The chemical problem at this site was how to grip a largely helical, mostly polar surface, where asparagines and mixed charges left only a few hydrophobic footholds. The target was the putative catalytic core domain of a MazG NTP pyrophosphohydrolase from the Patescibacteria group, and the binder was an antibody Fv. All structures and outcomes here came from computational prediction, and nothing was measured.

Target sequence: MKTIQEWQKIISEATNRKFPNNVNKSQMDRVKSIKEQLEDVENSLKVEQGLLKNDDHAHQDPDHRIAALIANIFILAEMRGSKIEKELEKVLSWFQQTKV

Starting Fv: VH: DVQLQESGPSLVKPSQTLSLTCSVTGDTISGKFWSWIRKFPGNRLEYMGYVYYSGQTNYNPSLKSRISITRDTSKNQYYLDLNSVTTEDTATYYCANLVYGYWGQGTLVTVSA VL: DIVLTQSPATLSVTPGNSVSLSCRASQSIDDALHWYQQKSHESPRLLIKFTDDLMSGIPSRFSGSGSGTDFTLSINSVETEDFGMYFCQQAHELPFTFGGGTKLEIK

Predicted starting complex, target first:
């Protein structure tokens, strides 16, 4: 079982091999890719619900589209050197705080 | 605000290893690709390869048996080693970040007996 | 290796006129085509990445277009500071390659 940090590294290195033009992509260029992946998640759900025509491979299998979105978020985290597990602990702690 | 500066010898003898350092100021090397590119006499440019933040490298296949690109995140530097040089390796060597188009000023390395 | 063929090799222009510089790839490189300017004794300056993404600080008279194998750098109303060498670079596949360049000179 891989940790989130291991996924960040492995996914980033694999995408660098598959897409050599990553050498030209900034963090904001990766944000644009993340937006596109999120749009694909939305459209895949619309296709599943019969609200959109099923004529684009990228709009099939919502679970795969969700995984592709997460992979792009991991690439951005790696570009930033983020410790996502540590940040998730902070978010969880915030959710668990009692209301005053 | 980001600056790259090449340093190293300007003259190397054939069969030796050419070793260069790129010092990066105004930004960190973390989370980025760091490239080496050379310009031959006659203005031909050749991409040599990169090191990614994680240590992953990708090299021009024509150089793969001779090239090593490494980094030291604590010094904010990355390095080129080119083994077994010949006079055909005489060029101006640039370190570069291609995301932002930041190139060093270049350093001429002459390979001569 | 992907060959980038730039044309013309030299382009003479009177300031104020508009020009277009061509870069043709030997195979499809999608949109992974980048344009640089290099003046004598200077490092290359990135103008445009990914065909049409103008870099910050580059004047809006520069623009890029194309896709696949045919790419164009356009300079609207050339200024005297624009003279120099222009070259394209592909990052679609390794080894990344550069075009031979177009010299833009005053007529």
């Amino acid at each position: 079982m891989k940790t989130i940090q291991e996924w960040q590294k492995i996914i980033s290195e694999a995408t660098n091999r598959k897409f050599p033009n990553n050498v030209n992509k900034s963090q904001m260029d990766r944000v644009k890719s993340i937006k596109e992946q999120l749009e694909d998640v939305e459209n895949s759900l619309k296709v599943e619900q019969g609200l959109l025509k099923n004529d684009d491979h990228a709009h099939q299998d919502p679970d795969h589209r969700i995984a592709a979105l997460i992979a792009n978020i991991f690439i951005l985290a790696e570009m930033r050197g983020s410790k996502i597990e540590k940040e998730l602990e902070k978010v969880l702690s915030w959710f668990q705080q009692t209301k005053v | 605000d980001v600056q790259l500066q090449e340093s190293g010898p300007s003259l190397v003898k054939p069969s030796q290893t050419l070793s260069l350092t790129c010092s990066v100021t105004g930004d960190t090397i973390s989370g980025k690709f760091w490239s080496w590119i050379r310009k031959f006499p006659g203005n031909r440019l050749e991409y040599m390869g990169y090191v990614y933040y994680s240590g992953q490298t990708n090299y021009n296949p024509s150089l793969k048996s001779r090239i090593s690109i490494t980094r030291d995140t604590s010094k904010n530097q990355y390095y080129l080693d080119l083994n077994s040089v010949t006079t055909e390796d005489t060029a101006t060597y640039y370190c570069a970040n291609l995301v932002y188009g930041y190139w060093g000023q270049g350093t001429l390395v002459t390979v001569s007996a | 290796d992907i060959v980038l063929t730039q044309s013309p090799a030299t382009l003479s222009v009177t300031p104020g006129n508009s020009v277009s510089l061509s870069c043709r790839a030997s195979q499809s490189i999608d949109d992974a085509l980048h344009w640089y300017q290099q003046k004598s004794h200077e490092s290359p300056r990135l103008l445009i990445k990914f065909t049409d993404d103008l870099m910050s600080g580059i004047p809006s008279r520069f623009s890029g277009s194309g896709s696949g194998t045919d790419f164009t750098l356009s300079i609207n109303s050339v200024e005297t500071e624009d003279f120099g060498m222009y070259f394209c670079q592909q990052a679609h596949e390794l080894p990344f390659t550069f075009g031979g360049g177009t010299k833009l000179e005053i007529k």

Numbering is sequential along each chain. HC and LC mark the binder's heavy and light chains, and residues without either label belong to the target. Each design was built on, and compared with, the best so far, which I call the parent sequence.

At the start, HC F33, HC Y50 and LC F96 gathered around V23, while CDR-H3 followed the stretch from V23 to S26. CDR-H2 faced the helix bearing K9, E13 and N16, and the light chain covered P20 through K25 and reached D29.

Versus the parent sequence, the HC Y52F/S54Y variant was predicted to be a far weaker binder. In CDR-H2, HC Y52 had only grazed the target, while HC S54 had touched K9 and hydrogen-bonded to E13. A ring may have been too bulky at HC 54, but no reliable pose emerged to check that against.

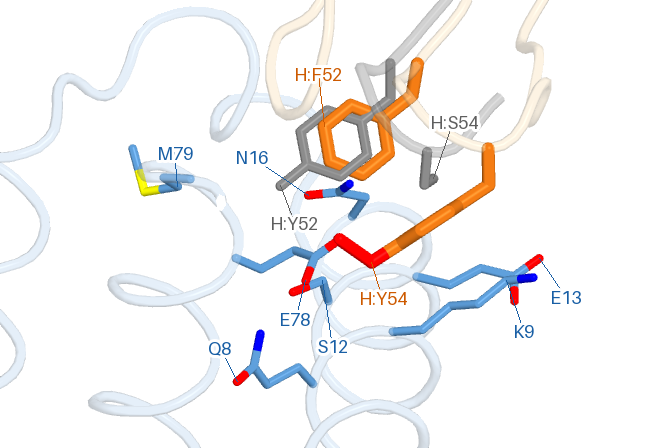
HC Y52F/S54Y near target K9, E13, N16 and E78, with old side chains gray, new ones orange and target residues blue. The close-ups each come from a single predicted structure, whose polar contacts are dashed; a bond that most other predictions lack is treated as absent in the text.

Honestly, the HC V99T/LC F50D mutant looked like an improvement in the predictions, and it became the parent sequence. Threonine kept valine's branched shape and main-chain pairing with V23 while adding a hydrogen bond to that residue's backbone. In CDR-L2, phenylalanine had lain against N21, N24 and K25, whereas aspartate hydrogen-bonded to N21 and formed a salt bridge with K25, albeit near the like-charged D29. LC A32 and LC H34 also picked up N21. Both edits plausibly gave polar groups better partners, though their contributions could not be separated.

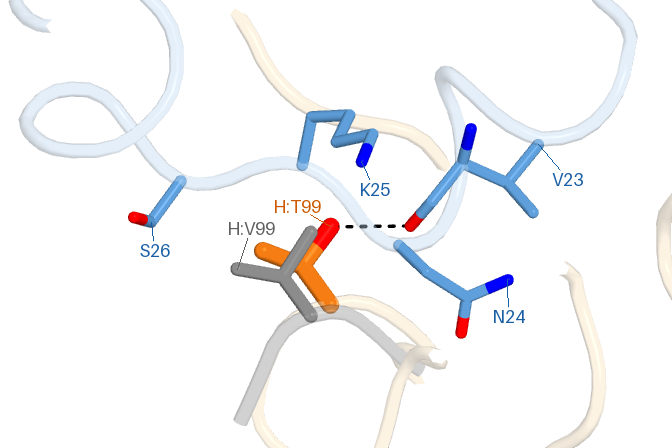
HC V99T beside target V23, N24, K25 and S26.

The way I read the prediction, HC F33Y/T99N was a loss for binding. Tyrosine kept the CDR-H1 ring's contacts with N16, N22 and V23 and added a hydrogen bond to N16. Asparagine retained the main-chain pairing with V23, but traded threonine's extra bond and S26 contact for a bond to the K25 backbone. Extra hydrogen bonds elsewhere may not have made up for threonine's fit.

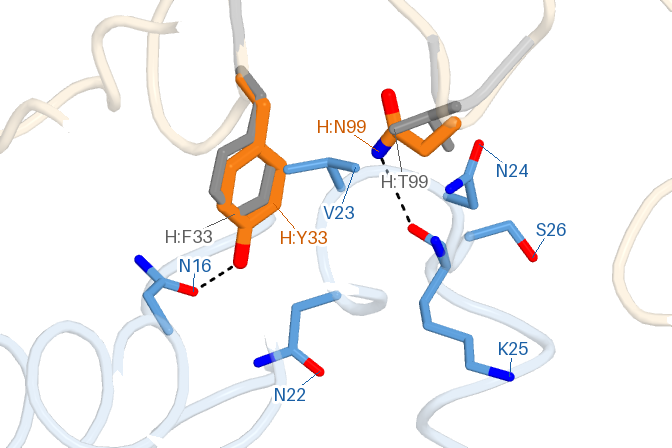
HC F33Y/T99N with target N16 and N22 through S26.

Computed for HC S54N/Y100K: tighter binding, so both edits were carried into the parent sequence. Asparagine still touched K9 but hydrogen-bonded to E78 instead of E13, and HC Y53 gained a bond to the E78 backbone. In CDR-H3, lysine gave up tyrosine's S26 contact and found no lasting partner. The new hold on E78 seemed the likelier explanation, although neither edit was tested alone.

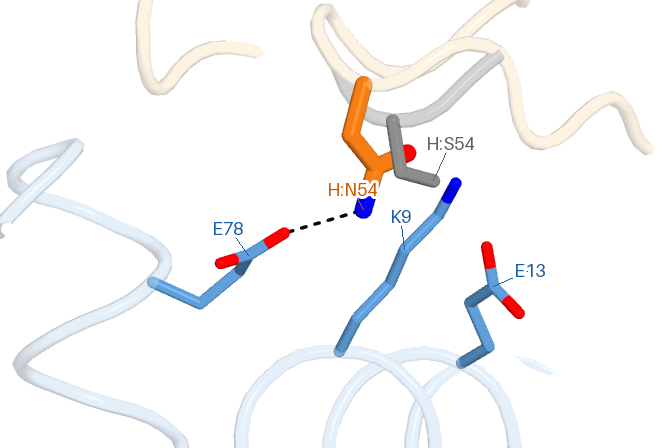
HC S54N among target K9, E13 and E78.

It would seem that HC F33Q/L98S left predicted affinity much lower. Glutamine bonded to the backbone of N22, V23 and K25 but lost the ring's packing on N16 and N22. Serine still touched V23, without leucine's main-chain bond to N24, and CDR-H2 lost contacts with E78. Stripping hydrophobic bulk from around V23 probably cost more than the new polar contacts returned.

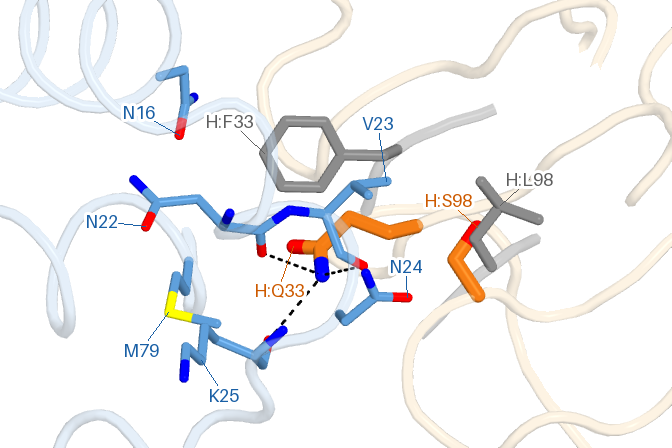
HC F33Q/L98S around target N16, N22, V23 and N24.

Against the parent sequence, HC Y52S/L98P was probably the weaker binder, as modelled. Serine lost tyrosine's packing on E78, and HC Y53 shifted toward S12 and N16. Proline stayed against V23 but lost the N24 bond. Its missing backbone NH need not have been the cause, since serine had lost that bond too.

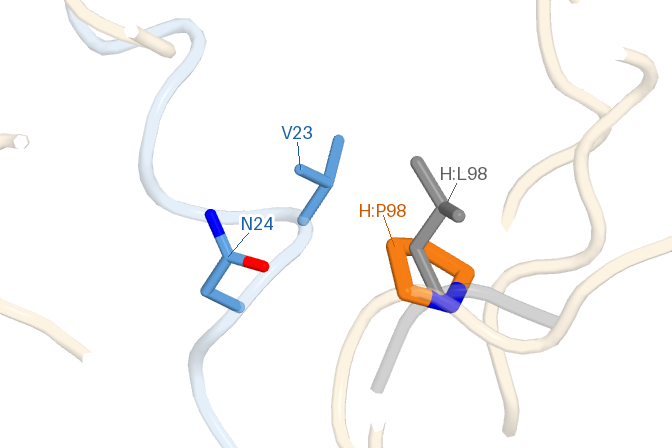
HC L98P next to target V23 and N24.

Frankly, HC Y52R/Q56D looked like a big step backward in the model. Arginine only skimmed E78, despite the opposite charge. HC Q56 had hydrogen-bonded to N16 and the E13 backbone. Aspartate gave up those bonds for a salt bridge with K9, and placed a negative charge beside E13, which may have offset the attraction.

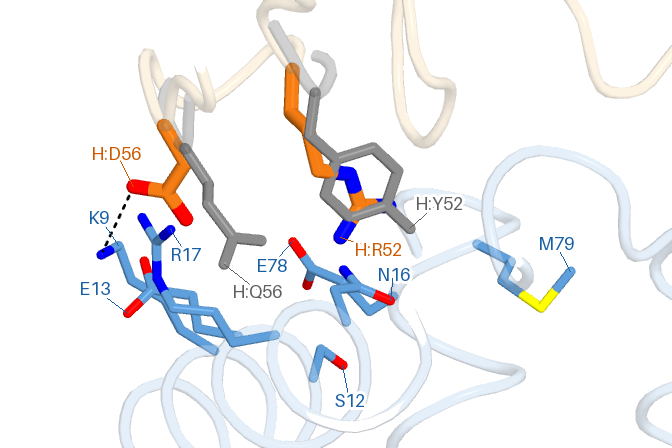
HC Y52R/Q56D near target K9, E13, N16 and E78.

As I saw it, HC Y52K/LC A91L was a large predicted loss. The tyrosine had rested on E78, and the CDR-L3 alanine had nestled against N21, backbone bonded to backbone. Leucine might have crowded that spot, but the complex was too uncertain to interpret.

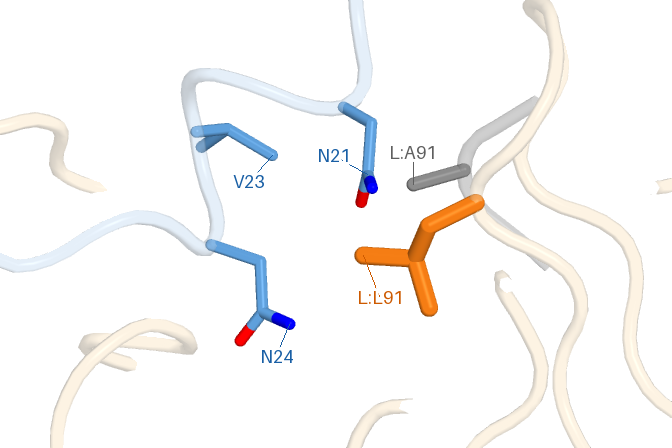
LC A91L by target N21, V23 and N24.

Computed for HC Q56N/LC H92W: much weaker binding. Asparagine hydrogen-bonded to E13 but lost the bonds to its backbone and to N16, suggesting that glutamine's extra methylene provided useful reach. HC F33 also slipped off N22. In CDR-L3, tryptophan merely brushed P20, as histidine had.

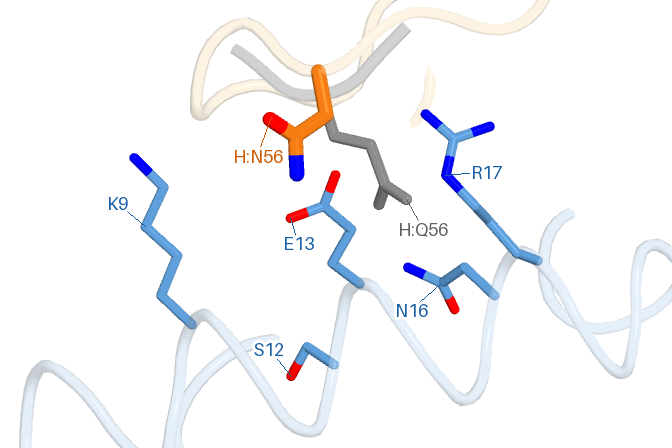
HC Q56N facing target K9, E13 and N16.

It would seem that HC N58D/LC D50E left predicted affinity about where it was, and the parent sequence stood. HC 58 remained marginal, near R17. Glutamate preserved the N21 hydrogen bond and K25 salt bridge, with no close approach to D29, though CDR-H2 lost some packing on E78 and K9. Either acid apparently served at LC 50.

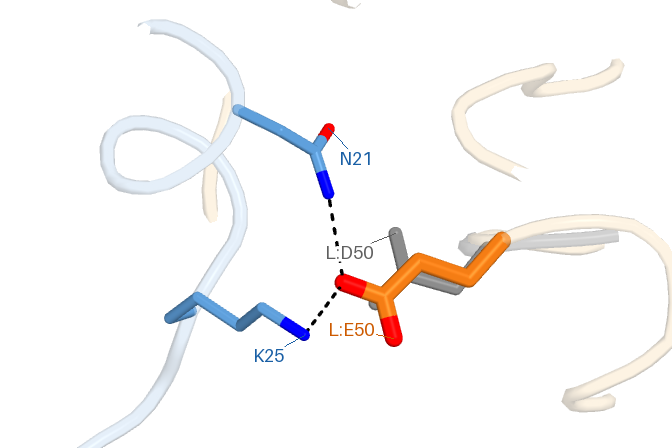
LC D50E with target N21 and K25.

Versus the parent sequence, HC Y53T/T57S was expected to bind more weakly. HC Y53 had lain against E78 and bonded to its backbone, whereas threonine, presumably too short, made no lasting contact. Serine at HC 57 lost the main-chain bond to R17, though HC N58 now touched that residue.

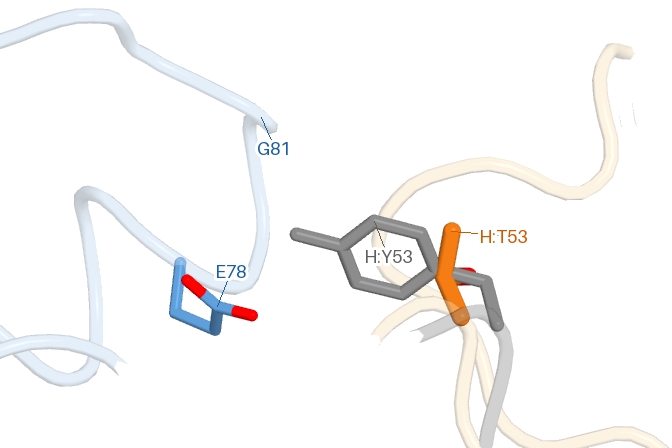
HC Y53T near target E78 and G81.

Honestly, the HC G31L/Y52V mutant looked far worse in the prediction. Leucine in CDR-H1 reached R80, where glycine had only grazed E78 and M79. Valine, however, lost tyrosine's E78 contact and gained nothing steady. The missing ring or the loss of glycine's backbone freedom could have been responsible.

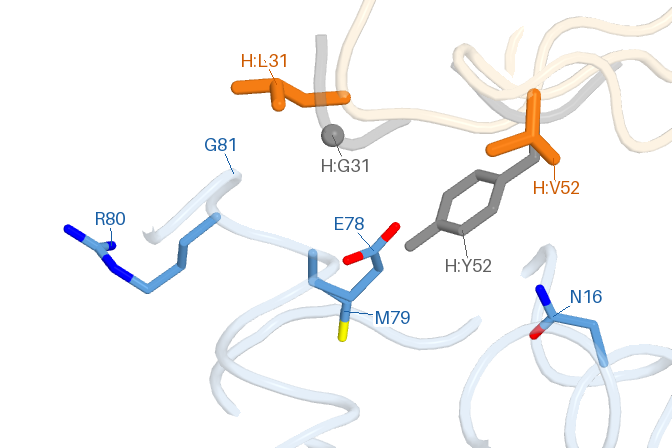
HC G31L/Y52V near target E78, M79 and R80.

To my eye, HC Y52H/Y53K was a major loss for modelled binding. Both tyrosines had rested on E78, but histidine hardly reached it and lysine only brushed G81. That acidic residue seemed to be held better by broad rings and hydrogen bonds than by a nearby positive charge.

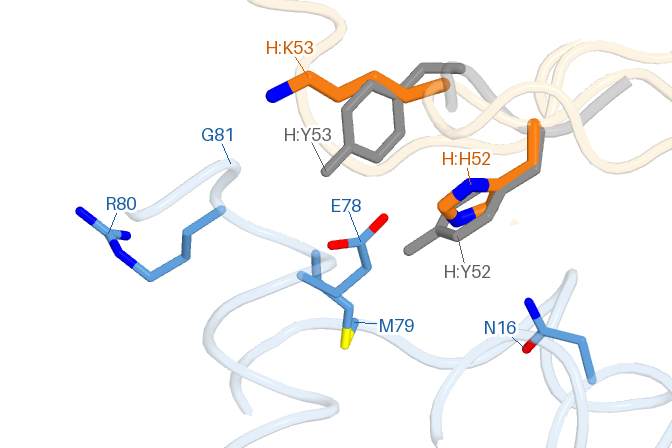
HC Y52H/Y53K beside target E78 through G81.

Computed for HC L98R/LC L94N: far weaker binding. Arginine kept the V23 contact but, like serine and proline, lost the N24 bond, so leucine may have helped position the loop. HC F33 again lost N22. In CDR-L3, asparagine gave up only a faint touch on P20.

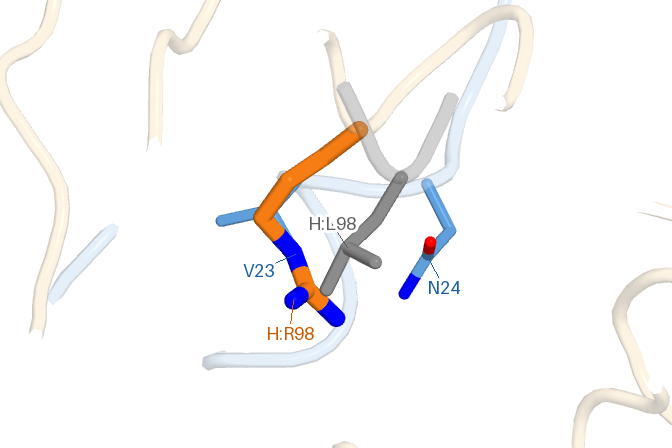
HC L98R alongside target V23 and N24.

Apparently HC F33I/N54L left predicted affinity far lower. These edits removed the ring spanning N16, N22 and V23 and the amide bonded to E78. No dependable pose resulted, so the contacts could not explain the drop.

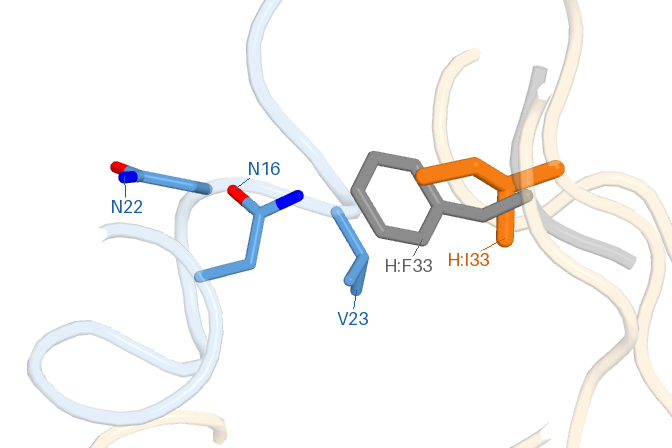
HC F33I with target N16, N22 and V23.

Compared with the parent sequence, LC A91H/E93S was predicted to bind much more weakly. Histidine hydrogen-bonded to N21 and N24, but alanine's main-chain pairing with N21 disappeared, as did the HC L98 contacts with V23 and N24. As with leucine, bulk at LC 91 may have been the trouble. LC 93 stayed on the fringe of P20.

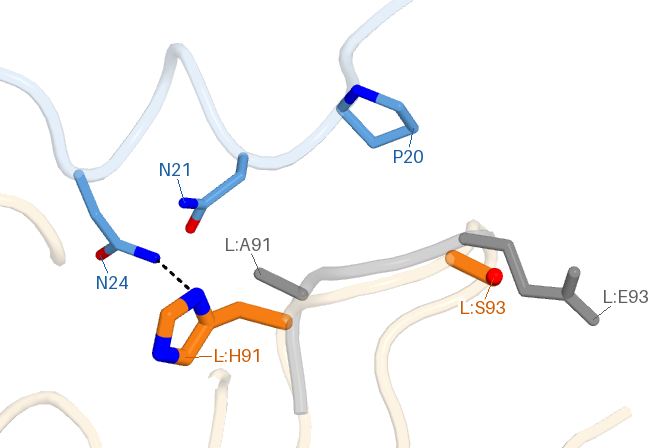
LC A91H/E93S near target P20, N21 and N24.

Frankly, HC F33Y/T99R looked like a large step backward in the model. Tyrosine again added its N16 bond. Arginine lay along N24 to S26 but lost all hydrogen bonding to V23, and HC L98 lost V23 and N24. The earlier design with the same tyrosine and asparagine at HC 99 had fallen less, which pointed to arginine disrupting the loop's backbone pairing.

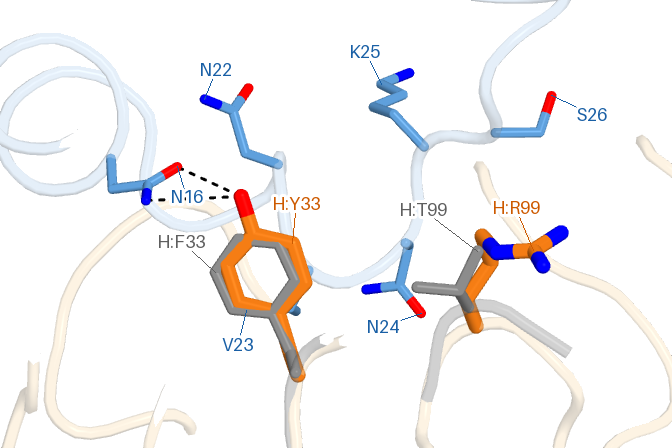
HC F33Y/T99R with target N16 and N22 through S26.

The best design overall carried HC S54N/V99T/Y100K and LC F50D. It was predicted to bind far better than the start, with moderate confidence in the interface.

Final Fv: VH: DVQLQESGPSLVKPSQTLSLTCSVTGDTISGKFWSWIRKFPGNRLEYMGYVYYNGQTNYNPSLKSRISITRDTSKNQYYLDLNSVTTEDTATYYCANLTKGYWGQGTLVTVSA VL: DIVLTQSPATLSVTPGNSVSLSCRASQSIDDALHWYQQKSHESPRLLIKDTDDLMSGIPSRFSGSGSGTDFTLSINSVETEDFGMYFCQQAHELPFTFGGGTKLEIK

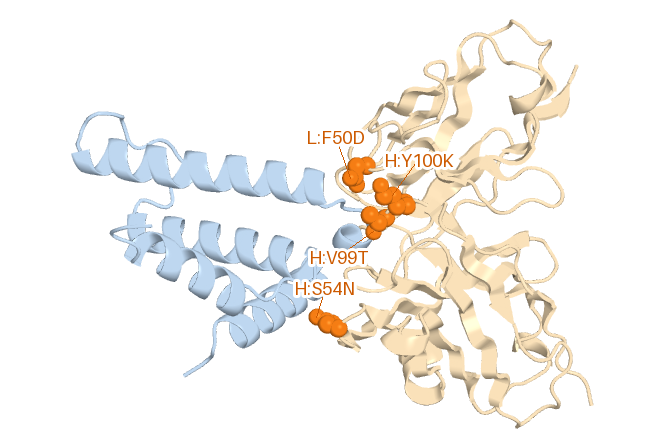
The whole final complex, target pale blue and binder pale orange, with side chains changed from the start as orange spheres.

Allowing that every edit came paired with another, the predictions favored hydrophobic cover around V23 from HC F33, HC Y50, HC L98 and LC F96, surrounded by well-placed polar groups. The P20 to K25 stretch was best served by threonine at HC 99 and a small alanine at LC 91, both pairing with the target's backbone, plus an acid at LC 50 for N21 and K25. In CDR-H2, they favored tyrosines at HC 52 and HC 53 and asparagine at HC 54 for E78, with glutamine at HC 56 reaching E13 and N16. They argued against losing those rings, enlarging LC 91, putting arginine at HC 98 or HC 99, and buying side-chain hydrogen bonds at the expense of backbone pairing.